Mutating a nanobody against an archaeal HPt domain

The target was an archaeal protein containing an HPt, or histidine phosphotransfer, domain. The site lay across its helices and took in the loop at its N-terminus. All structures and binding outcomes described here were computed, not measured at the bench.

Target sequence: MDGFDAEEWAEMQEMYINHTTKELAKIQEDIDNIIIDSLRTFGHNIKGSGGMYGFEEVTNLGTKIEASAKANDRNKIKLLLEELSDFLKTKI

Starting nanobody: EVQLVESGGGLVQAGGSLRLSCAASGFTVSSVIMYWYRQAPGKEREWVAAIAMFDITKYADSVKGRFTISRDNSKNTVYLQMNSLKPEDTAVYYCNVYLAGSSGGPRSYWGQGTQVTVSS

A model of the two together, with the target as the first chain:
């Protein structure tokens, strides 16, 4: 990406992983009470941002979370959030 | 639908200032990296500035100290404040975002551009 050297890129990728991990933890802590539209918004945002920071799997999971939220399928979202958590742990 | 609309360009004398705006829809500007590029007649499009998460900003050497990129998350809008303008800053200015995912695969999105003309 223009304007950033390899060291700066690596630092931004680390910040992205840490930020996304924190957001996910808050969601999982409140998963039974959080409204579905908040889950749709989370899925939408990581779909747009994941690949930007070099994490295509985050984009793939975001797409599935957004679609499952539109379908009101909280159980599928819970499984997808666990998959996302597992992925993020491999990048810490 | 992803859309980027630039505005704020115009004619200004050397030493003057302009503020460009890029109104975004279809995604949230705070969660991605947003860019400004410019293209002078007969030249390749060149990178000008970037703003990433946590307001990390970067600038091309030719504009550093004169231009400031910023965003207003409540308006989903990115700005380019241009001070101490020079004739060589004359160009069409574009905002840009790269969004991955969705059924079409990763894509780069560009606005239509806004003309900045700096007279001596």

Numbering runs sequentially along each chain, without an antibody scheme, and every mutation was in the nanobody. At the start, CDR1 reached from target H44 and N45 across to W9, M52 and Y53. CDR2 lay against target F4, E8, M15, Y16 and H19, CDR3 covered target G48, G51 and M52, and the framework met target D2 and G3. Each step was made on, and compared with, the best sequence so far, called the working design.

Step 1, I33E, gave a poorer predicted binder. In CDR1, I33 had rested against target W9, M52 and Y53, whereas the glutamate variant could not be placed reliably on the target. Burying a carboxylate among such nonpolar neighbours probably cost it its water without supplying a countercharge. I33 stayed.

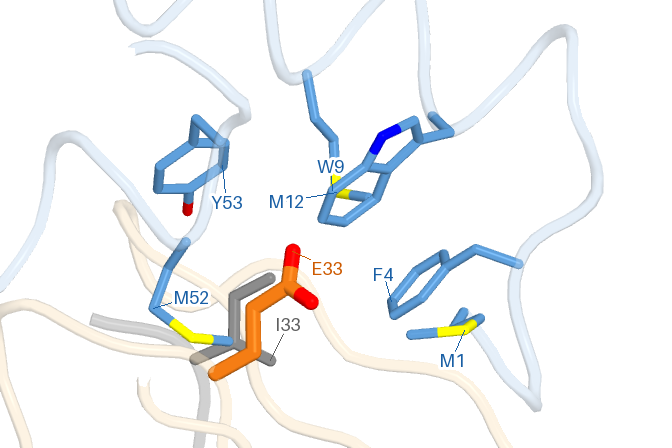
I33E near target W9, M52 and Y53, with the old side chain in gray, the new one in orange and target residues in blue. Only one of the repeated predictions is pictured each time, with dashes for its possible hydrogen bonds; the text follows the consensus of the predictions, so the two can differ.

In step 2, K58L made the nanobody a poorer predicted binder. K58, in CDR2, had lain along target G3 and F4 and formed a salt bridge with target E8. The variant had no dependable pose to inspect, but leucine cannot pair with a glutamate, which may explain the loss. The lysine was kept.

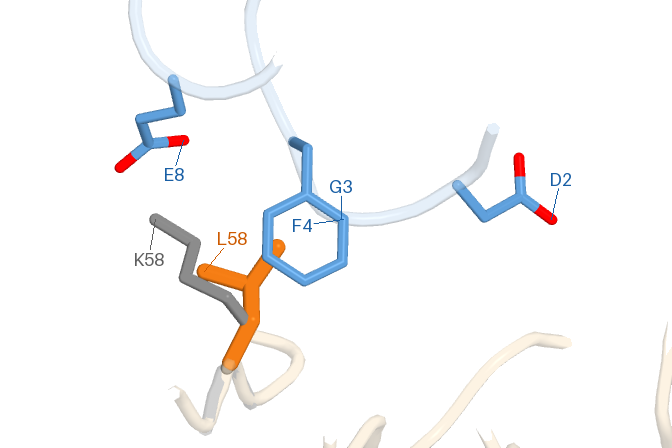
K58L near target G3, F4 and E8, with the variant overlaid on the earlier design's pose.

Step 3 tried M53W+K58N and produced a comparable predicted binder, which was not adopted. In CDR2, M53 had touched target Y16, H19 and Y53. Tryptophan kept those neighbours, adding target M15 and a backbone hydrogen bond to target Y53. N58 lacked the salt bridge and instead met target M52 and hydrogen-bonded to the backbone of target G48. The nanobody sat in a different pose, so new contacts may have offset lost ones, but the two mutations' effects could not be separated.

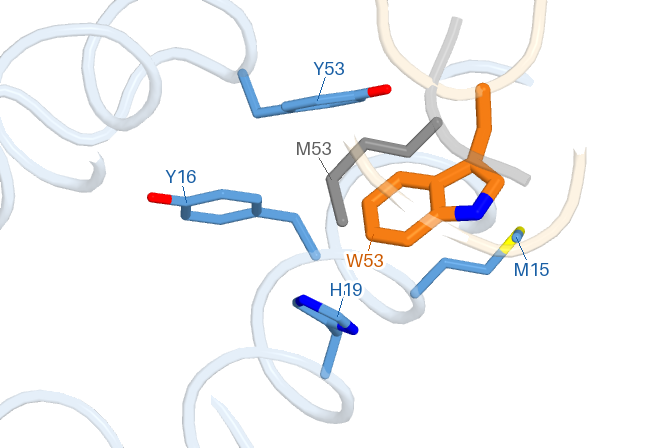
M53W beside target M15, Y16, H19 and Y53.

S102P, in step 4, left predicted binding about the same. This CDR3 serine had only grazed target K47 and T63, and proline made no lasting contact. Apparently there was little to lose at this edge of the site, and the starting sequence remained the working design.

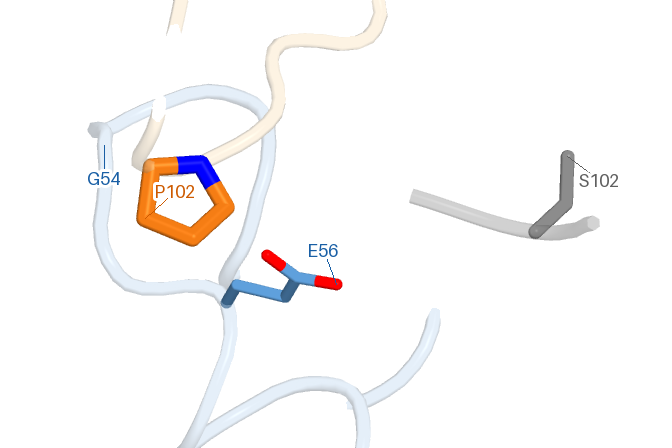
S102P with target G54 and E56, the old nanobody overlaid on the new pose.

With K58I, step 5 yielded a poorer predicted binder, and K58 stayed. As with leucine, no reliable pose emerged. Neither aliphatic side chain could stand in for lysine, suggesting that in the original pose its charge pairing with target E8 mattered beyond its packing against target G3 and F4.

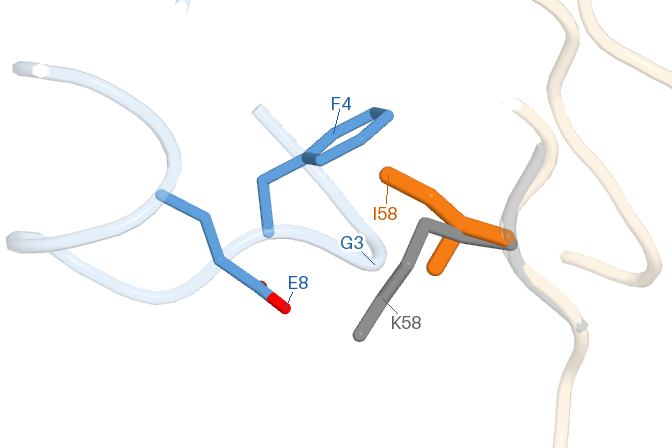
K58I near target G3, F4 and E8, with the variant superposed on the earlier design's pose.

Step 6 introduced F27Q+P106L, and the result was a far better predicted binder. In CDR1, F27 had just brushed target H44, while glutamine lightly touched target H44, N45 and G48. In CDR3, P106 had skimmed target E56, while leucine settled against target M52, a good nonpolar match. Elsewhere, binder S31 gained a backbone hydrogen bond to target Y53, and binder Y35 reached target D2. Binder I33 traded target M52 and Y53 for F4, and binder M53 also left target Y53. The leucine packing was a plausible contributor, but neither mutation was tested alone. Both entered the working design.

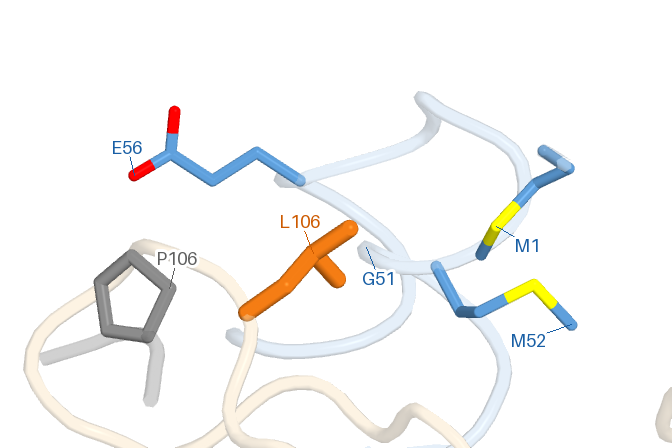
P106L among target M1, G51, M52 and E56.

Y98F, in step 7, was neither a better nor a poorer predicted binder. This CDR3 tyrosine now lay against target M1, as did phenylalanine, while binder I33 regained target M52. The hydroxyl therefore seemed to matter little. The mutation was not carried forward.

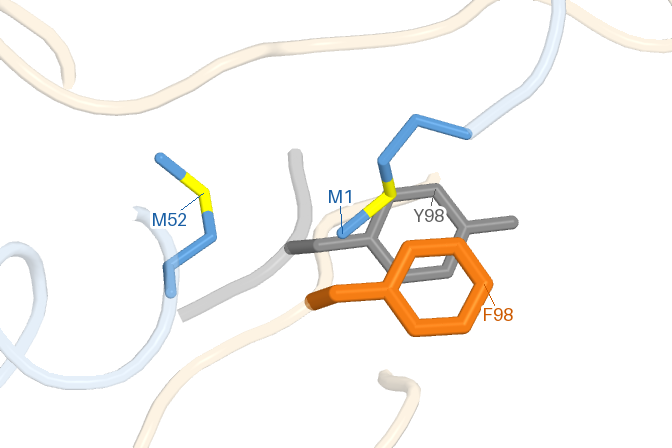
Y98F beside target M1 and M52.

Step 8, Q27T, produced a poorer predicted binder. The shorter, branched threonine lost glutamine's light contacts with target H44, N45 and G48. Binder S31 lost its hydrogen bond, binder I33 moved from target F4 and M12 back to M52 and Y53, and binder M53 returned to target Y53. This partly undid the rearrangement of step 6, hinting that Q27 helped position CDR1. Q27 was retained.

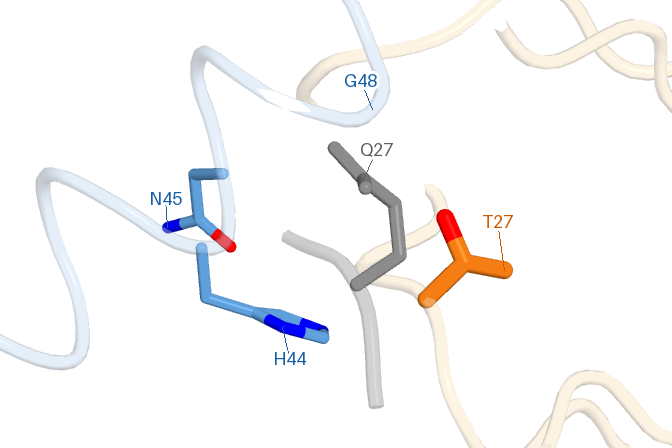
Q27T near target H44, N45 and G48.

In step 9, G26D gave a better predicted binder. Glycine had offered target H44 only a backbone hydrogen bond. Aspartate preserved it and added hydrogen bonding and packing through its side chain, a carboxylate being a good acceptor for a histidine ring NH. Next door, binder Q27 gained a hydrogen bond to the backbone of target N45. This end of CDR1 appeared more firmly anchored, and D26 joined the working design.

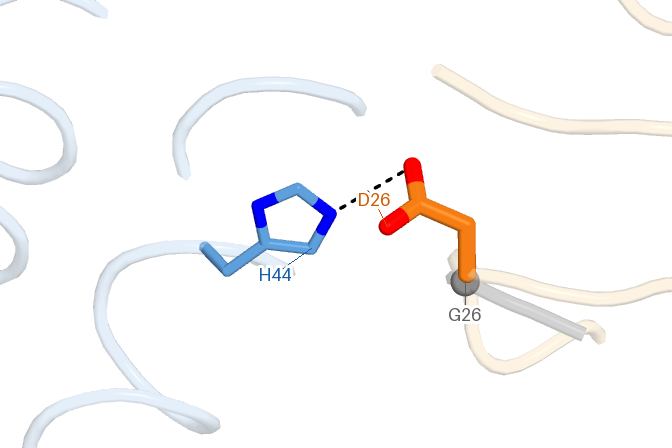
G26D beside target H44.

Step 10 tested L99H and returned a far poorer predicted binder. Both side chains at this CDR3 position lay on target G48, but CDR1 loosened: D26 stopped packing against target H44, and Q27 and T28 lost backbone-mediated hydrogen bonds with target N45. Added packing on target M52 and Y53 did not compensate. Glycine leaves a helix surface exposed, and leucine probably fitted it better than a rigid polar ring. L99 stayed.

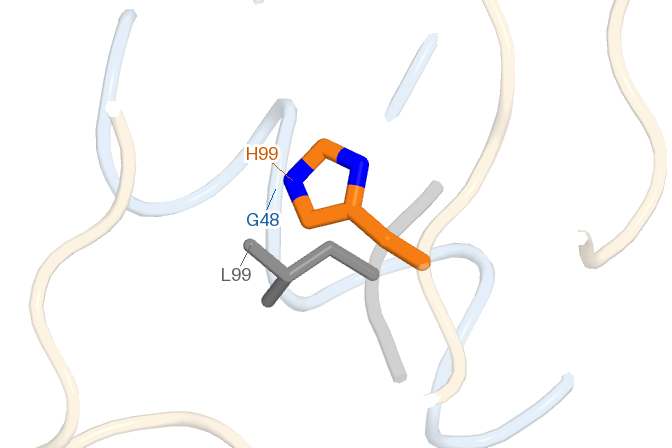
L99H next to target G48.

A100S, in step 11, made an about equally good predicted binder. In CDR3, alanine had touched target G51 and T59 and shared a backbone-to-backbone hydrogen bond with target G48. Serine kept that bond and the G51 packing, adding hydrogen bonds to target T59 and the backbone of K47, G48 and G51. These may merely have repaid the cost of taking a hydroxyl out of water. A100 was kept.

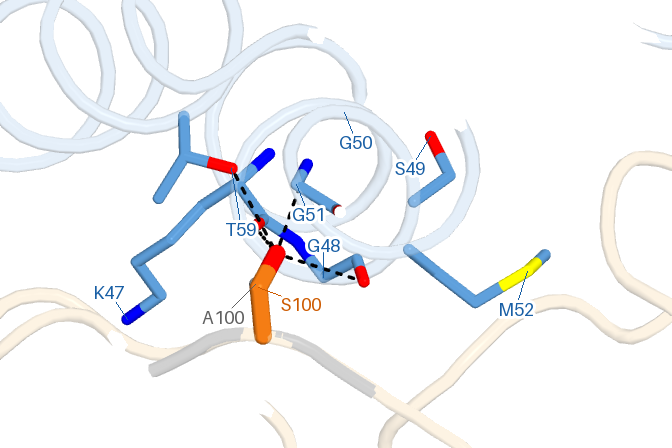
A100S among target K47, G48, G51 and T59.

Step 12, S102Y, left predicted binding essentially unchanged. Serine had by now come to rest against target T63, whereas tyrosine found no consistent partner. As with proline, the position seemed to contribute little, and S102 remained.

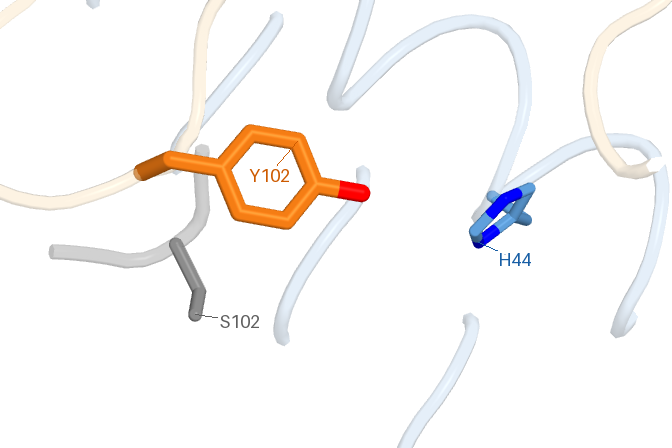
S102Y with target H44, the old nanobody superposed on the new pose.

With M53G in step 13, the nanobody became a far poorer predicted binder. Methionine had spread across target M15, Y16 and H19, while glycine only grazed target Y53. Binder A52 and F54 picked up target F4 and H19 respectively, and binder A100 lost target T59. Removing the side chain probably left a gap over a largely nonpolar patch and may have loosened CDR2. The methionine stayed.

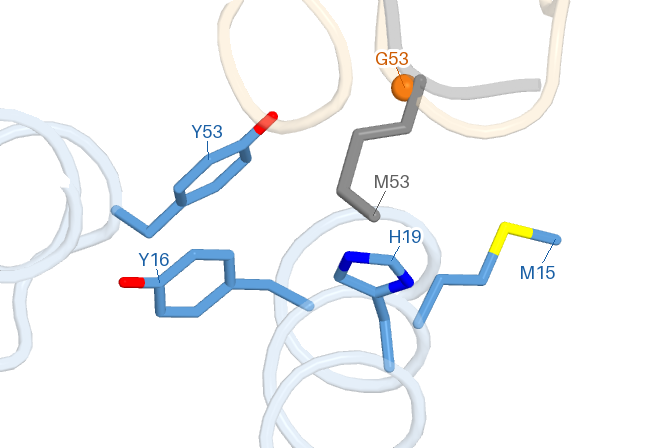
M53G beside target M15, Y16, H19 and Y53.

Step 14, V32T, resulted in a poorer predicted binder. These similarly shaped CDR1 residues both touched target S49, so the direct contact did not explain it. However, binder D26, Q27 and T28 lost backbone-mediated hydrogen bonds with target H44 and N45, even as binder T28 and M53 gained some packing. Exchanging a methyl for a hydroxyl may have shifted the loop. V32 was retained.

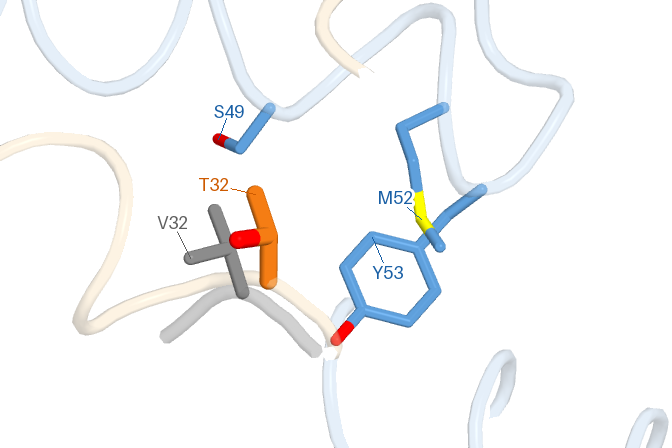
V32T near target S49, M52 and Y53.

In step 15, Y98H made a better predicted binder and was carried forward. Histidine lay against target M1, just as tyrosine and phenylalanine had, so the contacts left the gain unexplained. Since removing the hydroxyl alone had changed little, the smaller, more polar ring may have suited the target's N-terminus.

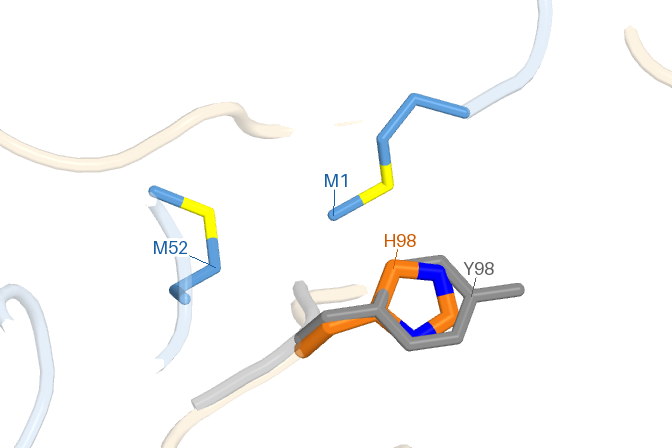
Y98H beside target M1 and M52.

Step 16 tried the reversion D26G, which was a poorer predicted binder. The backbone hydrogen bond to target H44 survived, but the side-chain contacts disappeared, along with the bond from binder Q27 to target N45. This mirrored step 9 and supported the idea that aspartate anchored the loop. D26 stayed.

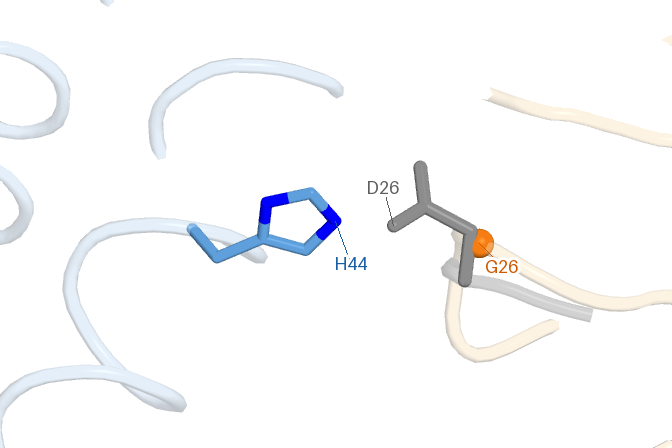
D26G beside target H44.

S31T, in step 17, gave a better predicted binder and entered the working design. Both CDR1 residues made a backbone hydrogen bond to target Y53, so no new contact accounted for the difference. Threonine's branched side chain may have steadied the loop.

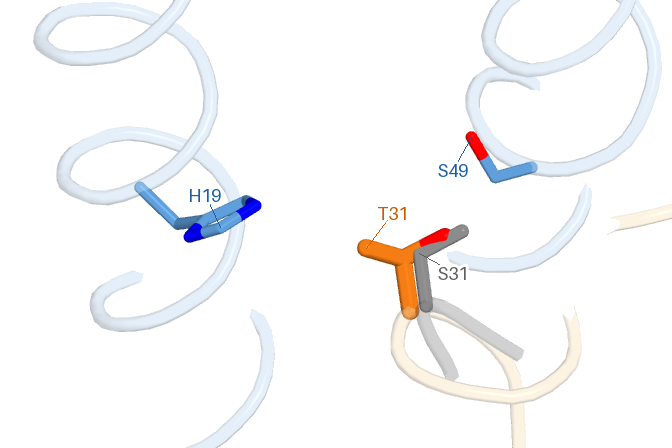
S31T near target H19 and S49.

The best design overall carried G26D+F27Q+S31T+Y98H+P106L. It was a far better predicted binder than the starting nanobody, and its interface was modelled with confidence.

Final nanobody: EVQLVESGGGLVQAGGSLRLSCAASDQTVSTVIMYWYRQAPGKEREWVAAIAMFDITKYADSVKGRFTISRDNSKNTVYLQMNSLKPEDTAVYYCNVHLAGSSGGLRSYWGQGTQVTVSS

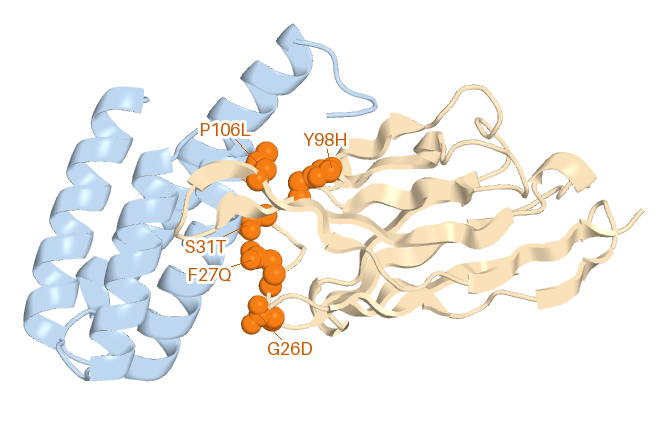
The whole final complex, with the target in pale blue, the nanobody in pale orange and the side chains that differ from the start as orange spheres.

Taken together, the predictions favored a binder with polar anchors around a nonpolar middle. At target H44 and N45, they favored hydrogen bonding from binder D26, Q27 and T28, and at target E8, the positive charge of binder K58. Between these, they favored hydrophobic side chains: binder I33 against target F4, W9, M12 and M52, a substantial residue such as binder M53 over target Y16 and H19, binder V32 on target S49, and binder L99 over target G48. Binder L106 on target M52 fitted this pattern, though it was introduced only together with Q27. Threonine at binder position 31 and histidine at 98 were preferred for less evident reasons, while the changes tried at 100 and 102 made little difference.

The changes to avoid in the binder, by these predictions, were a negative charge at 33, an aliphatic residue at 58, glycine at 26 and threonine at 27 or 32. The heaviest predicted penalties came from removing the side chain at 53 and from placing histidine at 99, over the target's glycine surface.